Designing a minibinder against an RCK N-terminal domain

The surface this binder covers is a patch of helices and neighboring loops on an RCK N-terminal domain-containing protein from Paenibacillaceae. Like many protein surfaces, it mixes hydrophobic, polar and charged side chains. All structures and binding effects described here are predicted by computation, and none is measured in a laboratory.

The target sequence: MNKHENVILVSAPNLRGEQFVRALLHRHIPFAAIVNNEQEYERLLGLGVETIIAVDTSDEGVWPAAPDIGIGRVYLFERSLNQICRYLLICRKWSNNPIYVITEQVRPKLMYRGLGANYVIYASGQDSNFLITDEMTDHESTGEDDTK

The starting binder, 93 residues long: MAVLRFNSPEDVIETLEELLWKLQENHRPSPHFDREVARLARQLLKLSAYARRNGASIVIAFDERDPSRIEFKAVRADGSEPRLEARFEIERQ

In silico complex, binder last:
């Protein structure tokens, strides 16, 4: 992956996020994952994720600059308030592309929007496949058939 | 004037969201409002980290009828003076 292709960025700290990652892997959709701890890093590595960006979120003074890859749509699956808010602040500095927050409970939509979320999606009882769009599938340049 | 005490960031955020909705009803949606919410979120993250390290509660003080000014501070369990404070302010317009 080079700087000229924007890739999906995913935070997958929960089961729904892992299901989304598995769906991206199965469909060969390019993406990078963001993690802020070793447990999530090892879990995603075990799933076969090739690009994992580890960030230190402990202090704003050490928050990293944007990676060399182009960041496209960002999907942040919520596990905790502290993690999601820190990711929003970091990712909004990296890119102006849409940021989606996926939450399983009613959460502070205004706070997340203020931090840079474009969409706050309440997901209950469904897998993550509804987040995958035909646009993502068509973004692959190899002529793969649309798998629906 | 209300003064509320919380031991969990989740409880603080729920209350804060209600106040922000009330403020948004009295203000036009704007990038300024969003920037002030972002500033508040950063201060709250610092305050929450401080409270966890020191066994402190987070206290919110605001006027229920006009929450355009909200004060936050960490209050230690022994009642000693807070070491870290934050304020949220937004102009009515």
């Amino acid at each position: 992956m080079n700087k000229h292709e924007n890739v999906i960025l995913v935070s997958a700290p929960n089961l729904r996020g892992e299901q989304f990652v598995r769906a991206l892997l199965h469909r060969h959709i390019p993406f990078a994952a963001i993690v802020n701890n070793e447990q999530e890093y090892e879990r995603l590595l075990g799933l076969g994720v090739e690009t994992i960006i580890a960030v230190d979120t402990s202090d704003e003074g050490v928050w990293p600059a944007a990676p060399d890859i182009g960041i496209g749509r960002v999907y942040l699956f919520e596990r905790s308030l502290n993690q999601i808010c820190r990711y929003l602040l970091i990712c909004r500095k990296w890119s102006n592309n849409p940021i989606y927050v996926i939450t399983e409970q009613v959460r502070p939509k205004l706070m997340y929007r203020g931090l840079g979320a474009n969409y706050v999606i309440y997901a209950s009882g469904q897998d993550s496949n509804f987040l995958i769009t035909d646009e993502m599938t068509d973004h692959e340049s190899t002529g793969e058939d649309d798998t629906k | 004037m209300a003064v509320l005490r919380f031991n969990s960031p989740e409880d603080v955020i729920e209350t804060l969201e209600e106040l922000l909705w009330k403020l948004q009803e009295n203000h036009r949606p704007s990038p300024h409002f969003d920037r002030e919410v972002a500033r508040l979120a950063r201060q709250l993250l610092k305050l929450s980290a401080y409270a966890r390290r020191n066994g402190a509660s987070i206290v919110i003080a605001f006027d229920e009828r006009d929450p355009s000014r909200i004060e936050f501070k960490a209050v230690r369990a022994d009642g000693s003076e807070p070491r870290l404070e934050a304020r949220f302010e937004i102009e009515r317009q």

Every mutation is in the binder, and each mutant is built from, and compared with, the best design so far. At the outset that is the starting binder, which the prediction cannot place reliably on the target.

We begin with D34E/L45N, in the binder's second helix, where neither Asp34 nor Leu45 has a known partner yet. The predicted change in binding is a decrease, and the pair is dropped. The mutant also lacks a dependable placement, so contacts cannot tell us whether the longer acid or the loss of a hydrophobic leucine is responsible.

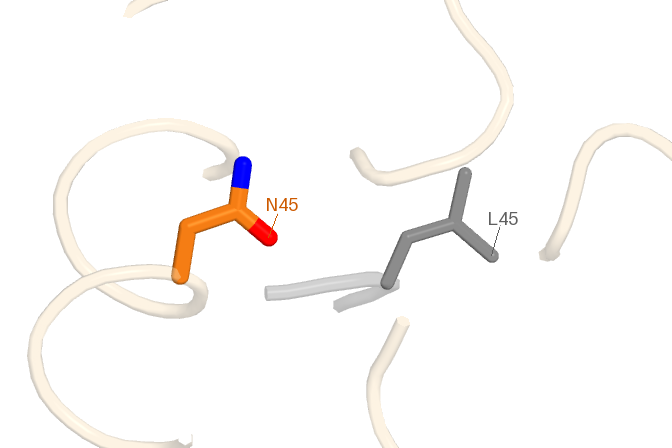
L45N with the old binder overlaid on the new pose; close-ups show old side chains in gray, new ones in orange and target residues in blue, though here none of the target is near enough to draw. Only one of the repeated predictions is pictured each time, with dashes for its possible hydrogen bonds; the description keeps to bonds found in a majority of the models.

A38G removes a methyl group from the same helix, at an alanine with no assignable contacts. This mutation is predicted to enhance affinity and is carried forward. The binder now settles on the target, with Gly38 grazing the target's Gly114 and Leu115. Glycine usually costs a helix some stability, but here it may allow a closer approach.

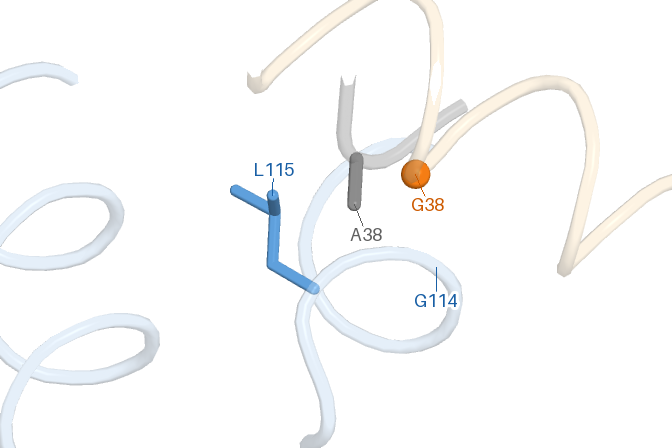
A38G with the target's Gly114 and Leu115.

E14V alters the first helix, where Glu14 rests against the target's Leu81. The modelled binder is comparable to the best design so far, and Glu14 stays. Val14 has no lasting partner, and the binder's Arg53 loses its salt bridge to the target's Asp59. Meanwhile the binder's Glu17 gains a backbone hydrogen bond to the target's Lys109, and its Val37 reaches the target's Gly114. Gains and losses may simply cancel.

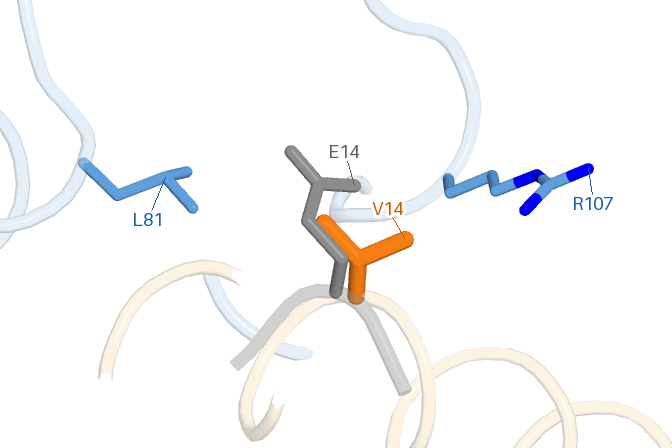
E14V with the target's Leu81 and Arg107, the old binder overlaid on the new pose.

R52E reverses a charge in the second helix. Arg52 hydrogen-bonds to the backbone of the target's Ser58 but lies near another positive residue, the target's Arg86. The thing to know is that the predicted interaction is essentially unchanged, so this mutant is set aside. Glu52 only brushes the target's Asn82, and the binder's Arg53 again parts from the target's Asp59. Relief from repulsion may be offset by the lost polar bonds.

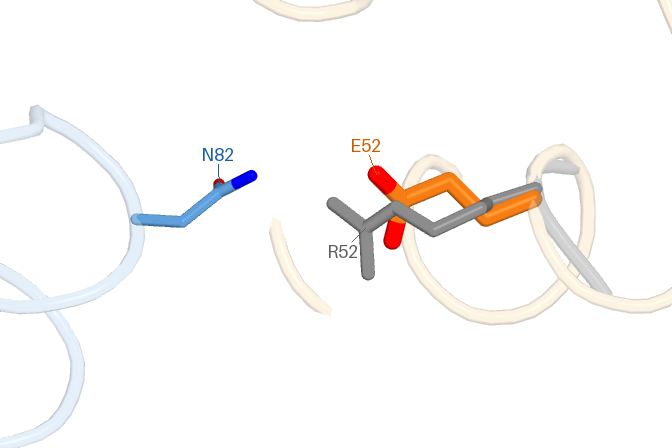
R52E with the target's Asn82, the old binder overlaid on the new pose.

E17F puts an aromatic ring in the first helix. Glu17 lies against the target's Lys109, Leu110 and Met111, hydrogen-bonding to the backbone of the latter two. The change seems to hurt predicted binding badly and is discarded. The binder no longer finds a reliable position. A carboxylate can accept hydrogen bonds from exposed backbone NH groups, whereas phenylalanine would probably crowd them and leave them unsatisfied.

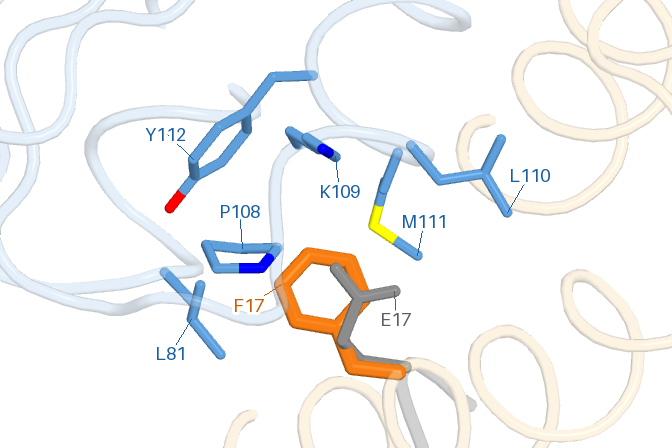
E17F with the target's Leu81 and Pro108 through Tyr112.

E10D/D34L changes both helices. Glu10 leans on the target's Asn82, and Asp34 forms a salt bridge with the target's Arg113. Bearing these substitutions, the binder is expected to bind more strongly, and both are kept. Asp10 lightly touches the target's Leu81, while Leu34 lies against the target's Arg113 and Gly114. The binder's Val37 also meets the target's Leu110, and its Arg42 pairs with the target's Glu60. Arginine has a hydrocarbon stem that can suit a leucine, but we cannot divide the credit between these mutations.

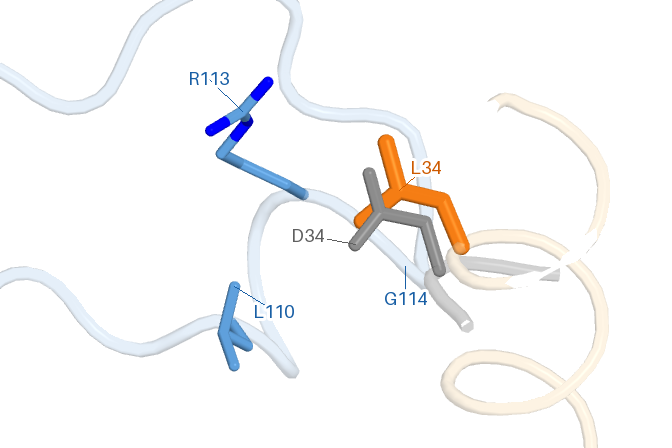
D34L with the target's Leu110, Arg113 and Gly114.

W21F shrinks a ring in the first helix, where Trp21 covers the target's Arg107 and Leu110. The computed change in binding is negligible, and tryptophan stays. Phe21 only skims the target's Leu110, and the binder's Glu14 loses a salt bridge to the target's Lys109. The contacts do not explain why these losses cost so little.

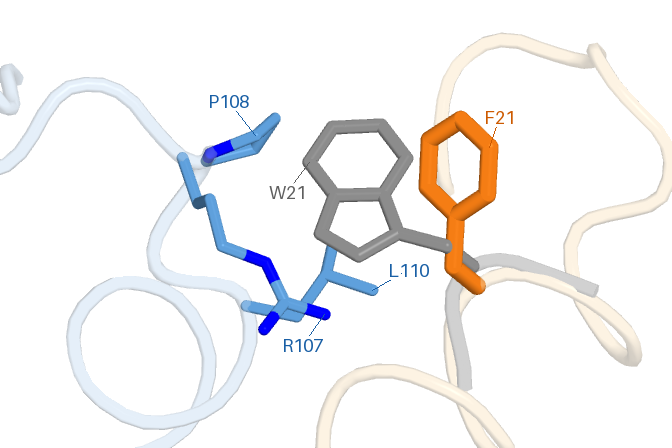
W21F with the target's Arg107, Pro108 and Leu110.

L20K/Q24L lies along the same helix. Leu20 sits against the target's Met111, and Gln24 just reaches the target's Leu110. The pair is predicted to reduce affinity sharply and is dropped. No trustworthy placement survives. A charged lysine beside hydrophobic side chains is a plausible cause, although the leucine at position 24 could contribute.

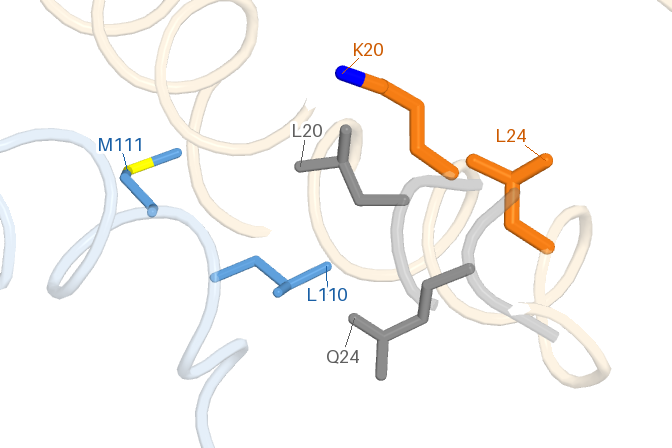
L20K/Q24L with the target's Leu110 and Met111.

I13L moves a side-chain branch in the first helix, where Ile13 touches the target's Leu81 and Met111. The resulting binder is predicted to be stronger and becomes the best design so far. Leu13 keeps both partners and adds the target's Asn82. The binder's Glu18 forms a salt bridge with the target's Arg107, though its Leu20 eases off the target's Met111. Since the two isomers are similarly hydrophobic, the gain probably reflects shape, perhaps aided by leucine's greater preference for helices.

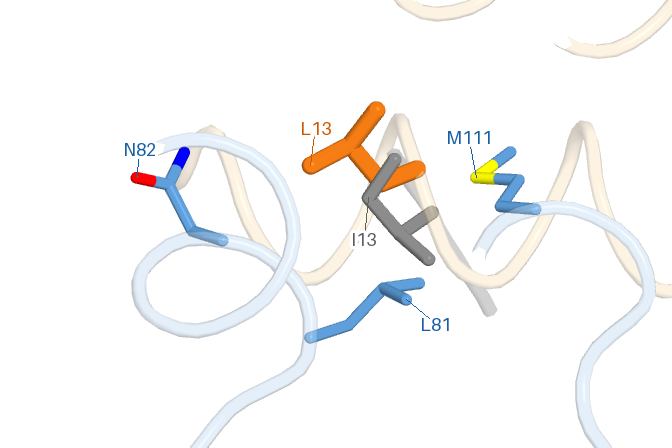
I13L with the target's Leu81, Asn82 and Met111, the old binder overlaid on the new pose.

P29F falls in the loop between the binder's helices, where Pro29 contacts the target's Leu110. It weakens the predicted interaction, and proline stays. Phe29 still meets the target's Leu110, but the binder's Val37 no longer does, and small gains elsewhere do not compensate. Proline may hold the loop in a useful shape, or the larger ring may displace its neighbors.

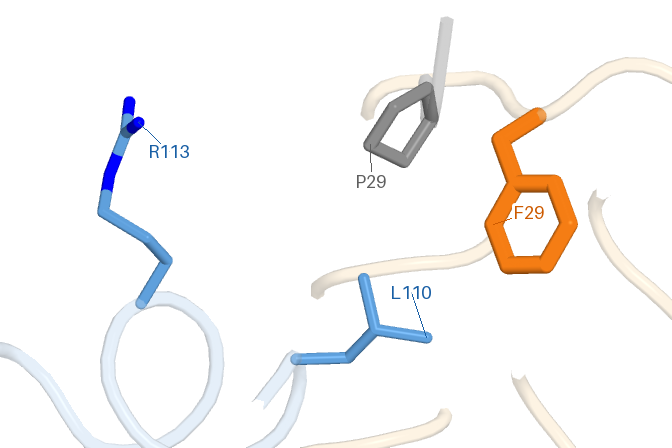
P29F with the target's Leu110 and Arg113.

L34A/L45S trims two leucines in the second helix. Leu34 rests on the target's Arg113, and Leu45 on the target's Cys85 and Arg86. In the prediction this change hurts greatly, and it is discarded. The binder again loses its defined placement, probably because so much hydrophobic surface is gone. Neither mutation is isolated, but both mutants with a polar residue at position 45 have fared poorly.

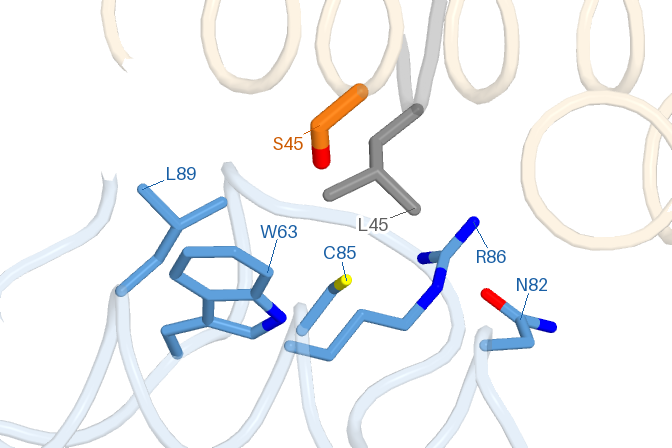
L45S with the target's Trp63, Asn82, Cys85, Arg86 and Leu89.

S48L enlarges a second-helix residue that has only glancing contact with the target's Arg86. With this substitution, the binder is predicted to bind more strongly, and it is carried forward. Leu48 makes the same faint contact, so its own packing does not explain the gain. Farther away, the binder's Pro9 meets the target's Asn82, and its Asp10 hydrogen-bonds to the backbone of the target's Leu81. Leucine may steady the helix or subtly reseat the binder.

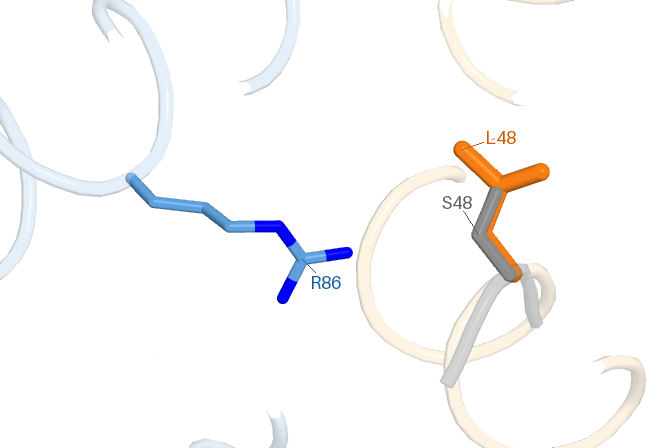
S48L with the target's Arg86.

L20A shortens a first-helix residue that by now only grazes the target's Leu110. No real change in binding is predicted, and leucine stays. Ala20 keeps that light touch. The binder's Leu34 takes over from its Val37 against the target's Leu110, while its Leu13 leaves the target's Met111. Bulk at position 20 appears dispensable in this design, which says little about whether a charge is tolerated.

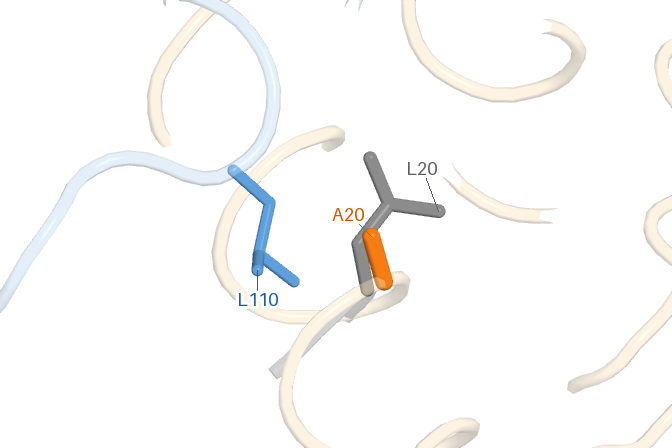
L20A with the target's Leu110.

F33I/R53N changes both ends of the second helix. Phe33 brushes the target's Leu110, and Arg53 forms a salt bridge with the target's Asp59. The pair is computed to reduce affinity and is dropped. Ile33 has no persistent target contact, and Asn53 hardly reaches the target's Asp59. The lost bridge is a tempting explanation, but earlier mutants lost it without a net penalty, so replacing the phenylalanine may matter too.

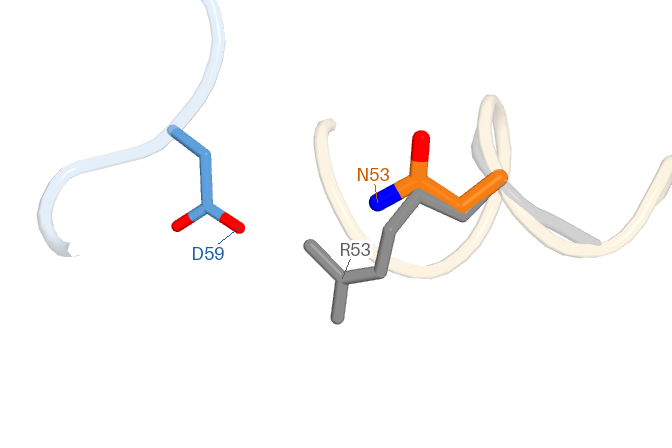
R53N with the target's Asp59.

L16Y/L45V changes a leucine in each helix. Leu16 contacts the target's Met111, and Leu45 the target's Cys85 and Arg86. This binder is predicted to be on a par with the best design so far and is not adopted. Tyr16 keeps the methionine contact, while Val45 lies against the target's Trp63 and Leu89 instead. Both sites seem to accept other shapes that still offer hydrophobic surface.

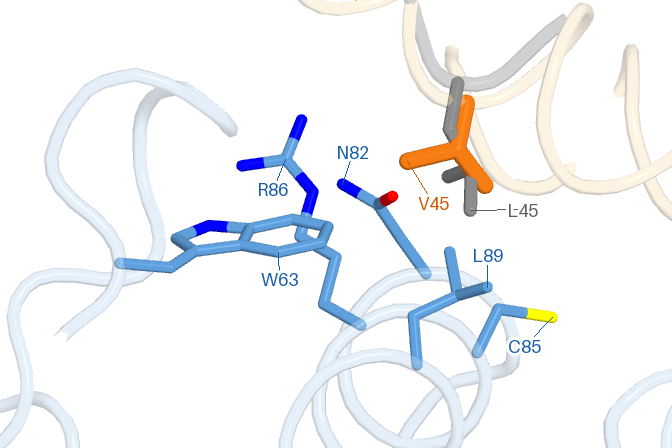
L45V with the target's Trp63, Asn82, Cys85, Arg86 and Leu89.

R52E/V59D revisits the charge reversal and adds an acid in the binder's second strand. Arg52 now only skims the target's Ser58, and the binder's Val59 has no regular target contact. The pair strengthens the predicted interaction, and both mutations are kept. Glu52 lightly touches the target's Ser58 and Arg86, while the binder's new Asp59 remains out of steady contact. The binder's Leu45 shifts from the target's Arg86 to its Leu89. Added negative charge may suit this arginine-rich surface. R52E alone was neutral, but in a different background, so neither mutation can claim the gain.

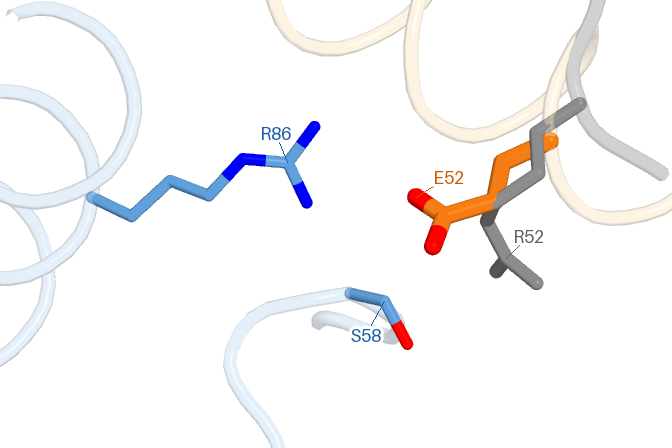
R52E with the target's Ser58 and Arg86.

That mutant is the overall best, carrying E10D/I13L/D34L/A38G/S48L/R52E/V59D. Its predicted binding is far better than at the start, and its interface is modelled with confidence.

The final sequence: MAVLRFNSPDDVLETLEELLWKLQENHRPSPHFLREVGRLARQLLKLLAYAERNGASIDIAFDERDPSRIEFKAVRADGSEPRLEARFEIERQ

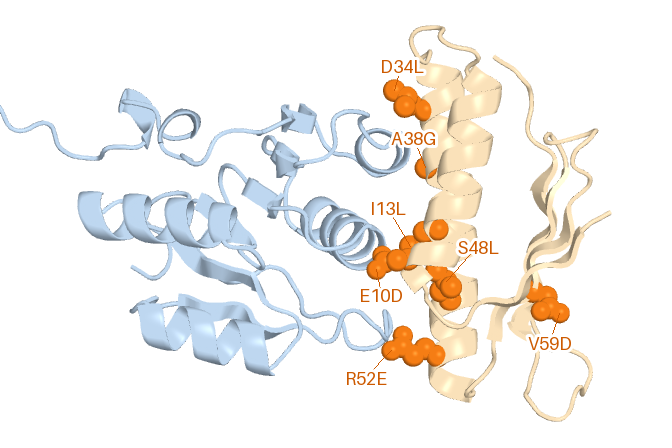
The final complex, with the target in pale blue, the binder in pale orange and side chains that differ from the start as orange spheres.

What does this target want? The predictions favor a hydrophobic center with well-placed acids around it. On the binder's first helix, Glu17 hydrogen-bonds to the backbone of the target's Leu110 and Met111, and Asp10 to that of the target's Leu81 and Asn82. Between them, leucine is preferred to isoleucine at position 13. The binder's Leu16, Trp21, Pro29, Val37 and Ala41 surround the target's Leu110 and Met111. Salt bridges from the binder's Glu14 and Glu18 to the target's Lys109 and Arg107 seem more negotiable.

On the second helix, the predictions favor glycine at 38, leucine at 48, and hydrophobic side chains at 34 and 45, facing the target's Arg113 and its Cys85 and Leu89 respectively. They argue against phenylalanine at 17 or 29. With less certainty, because these mutations came in pairs, they also discourage lysine at 20, polar residues at 45, and giving up Phe33 and Arg53 together.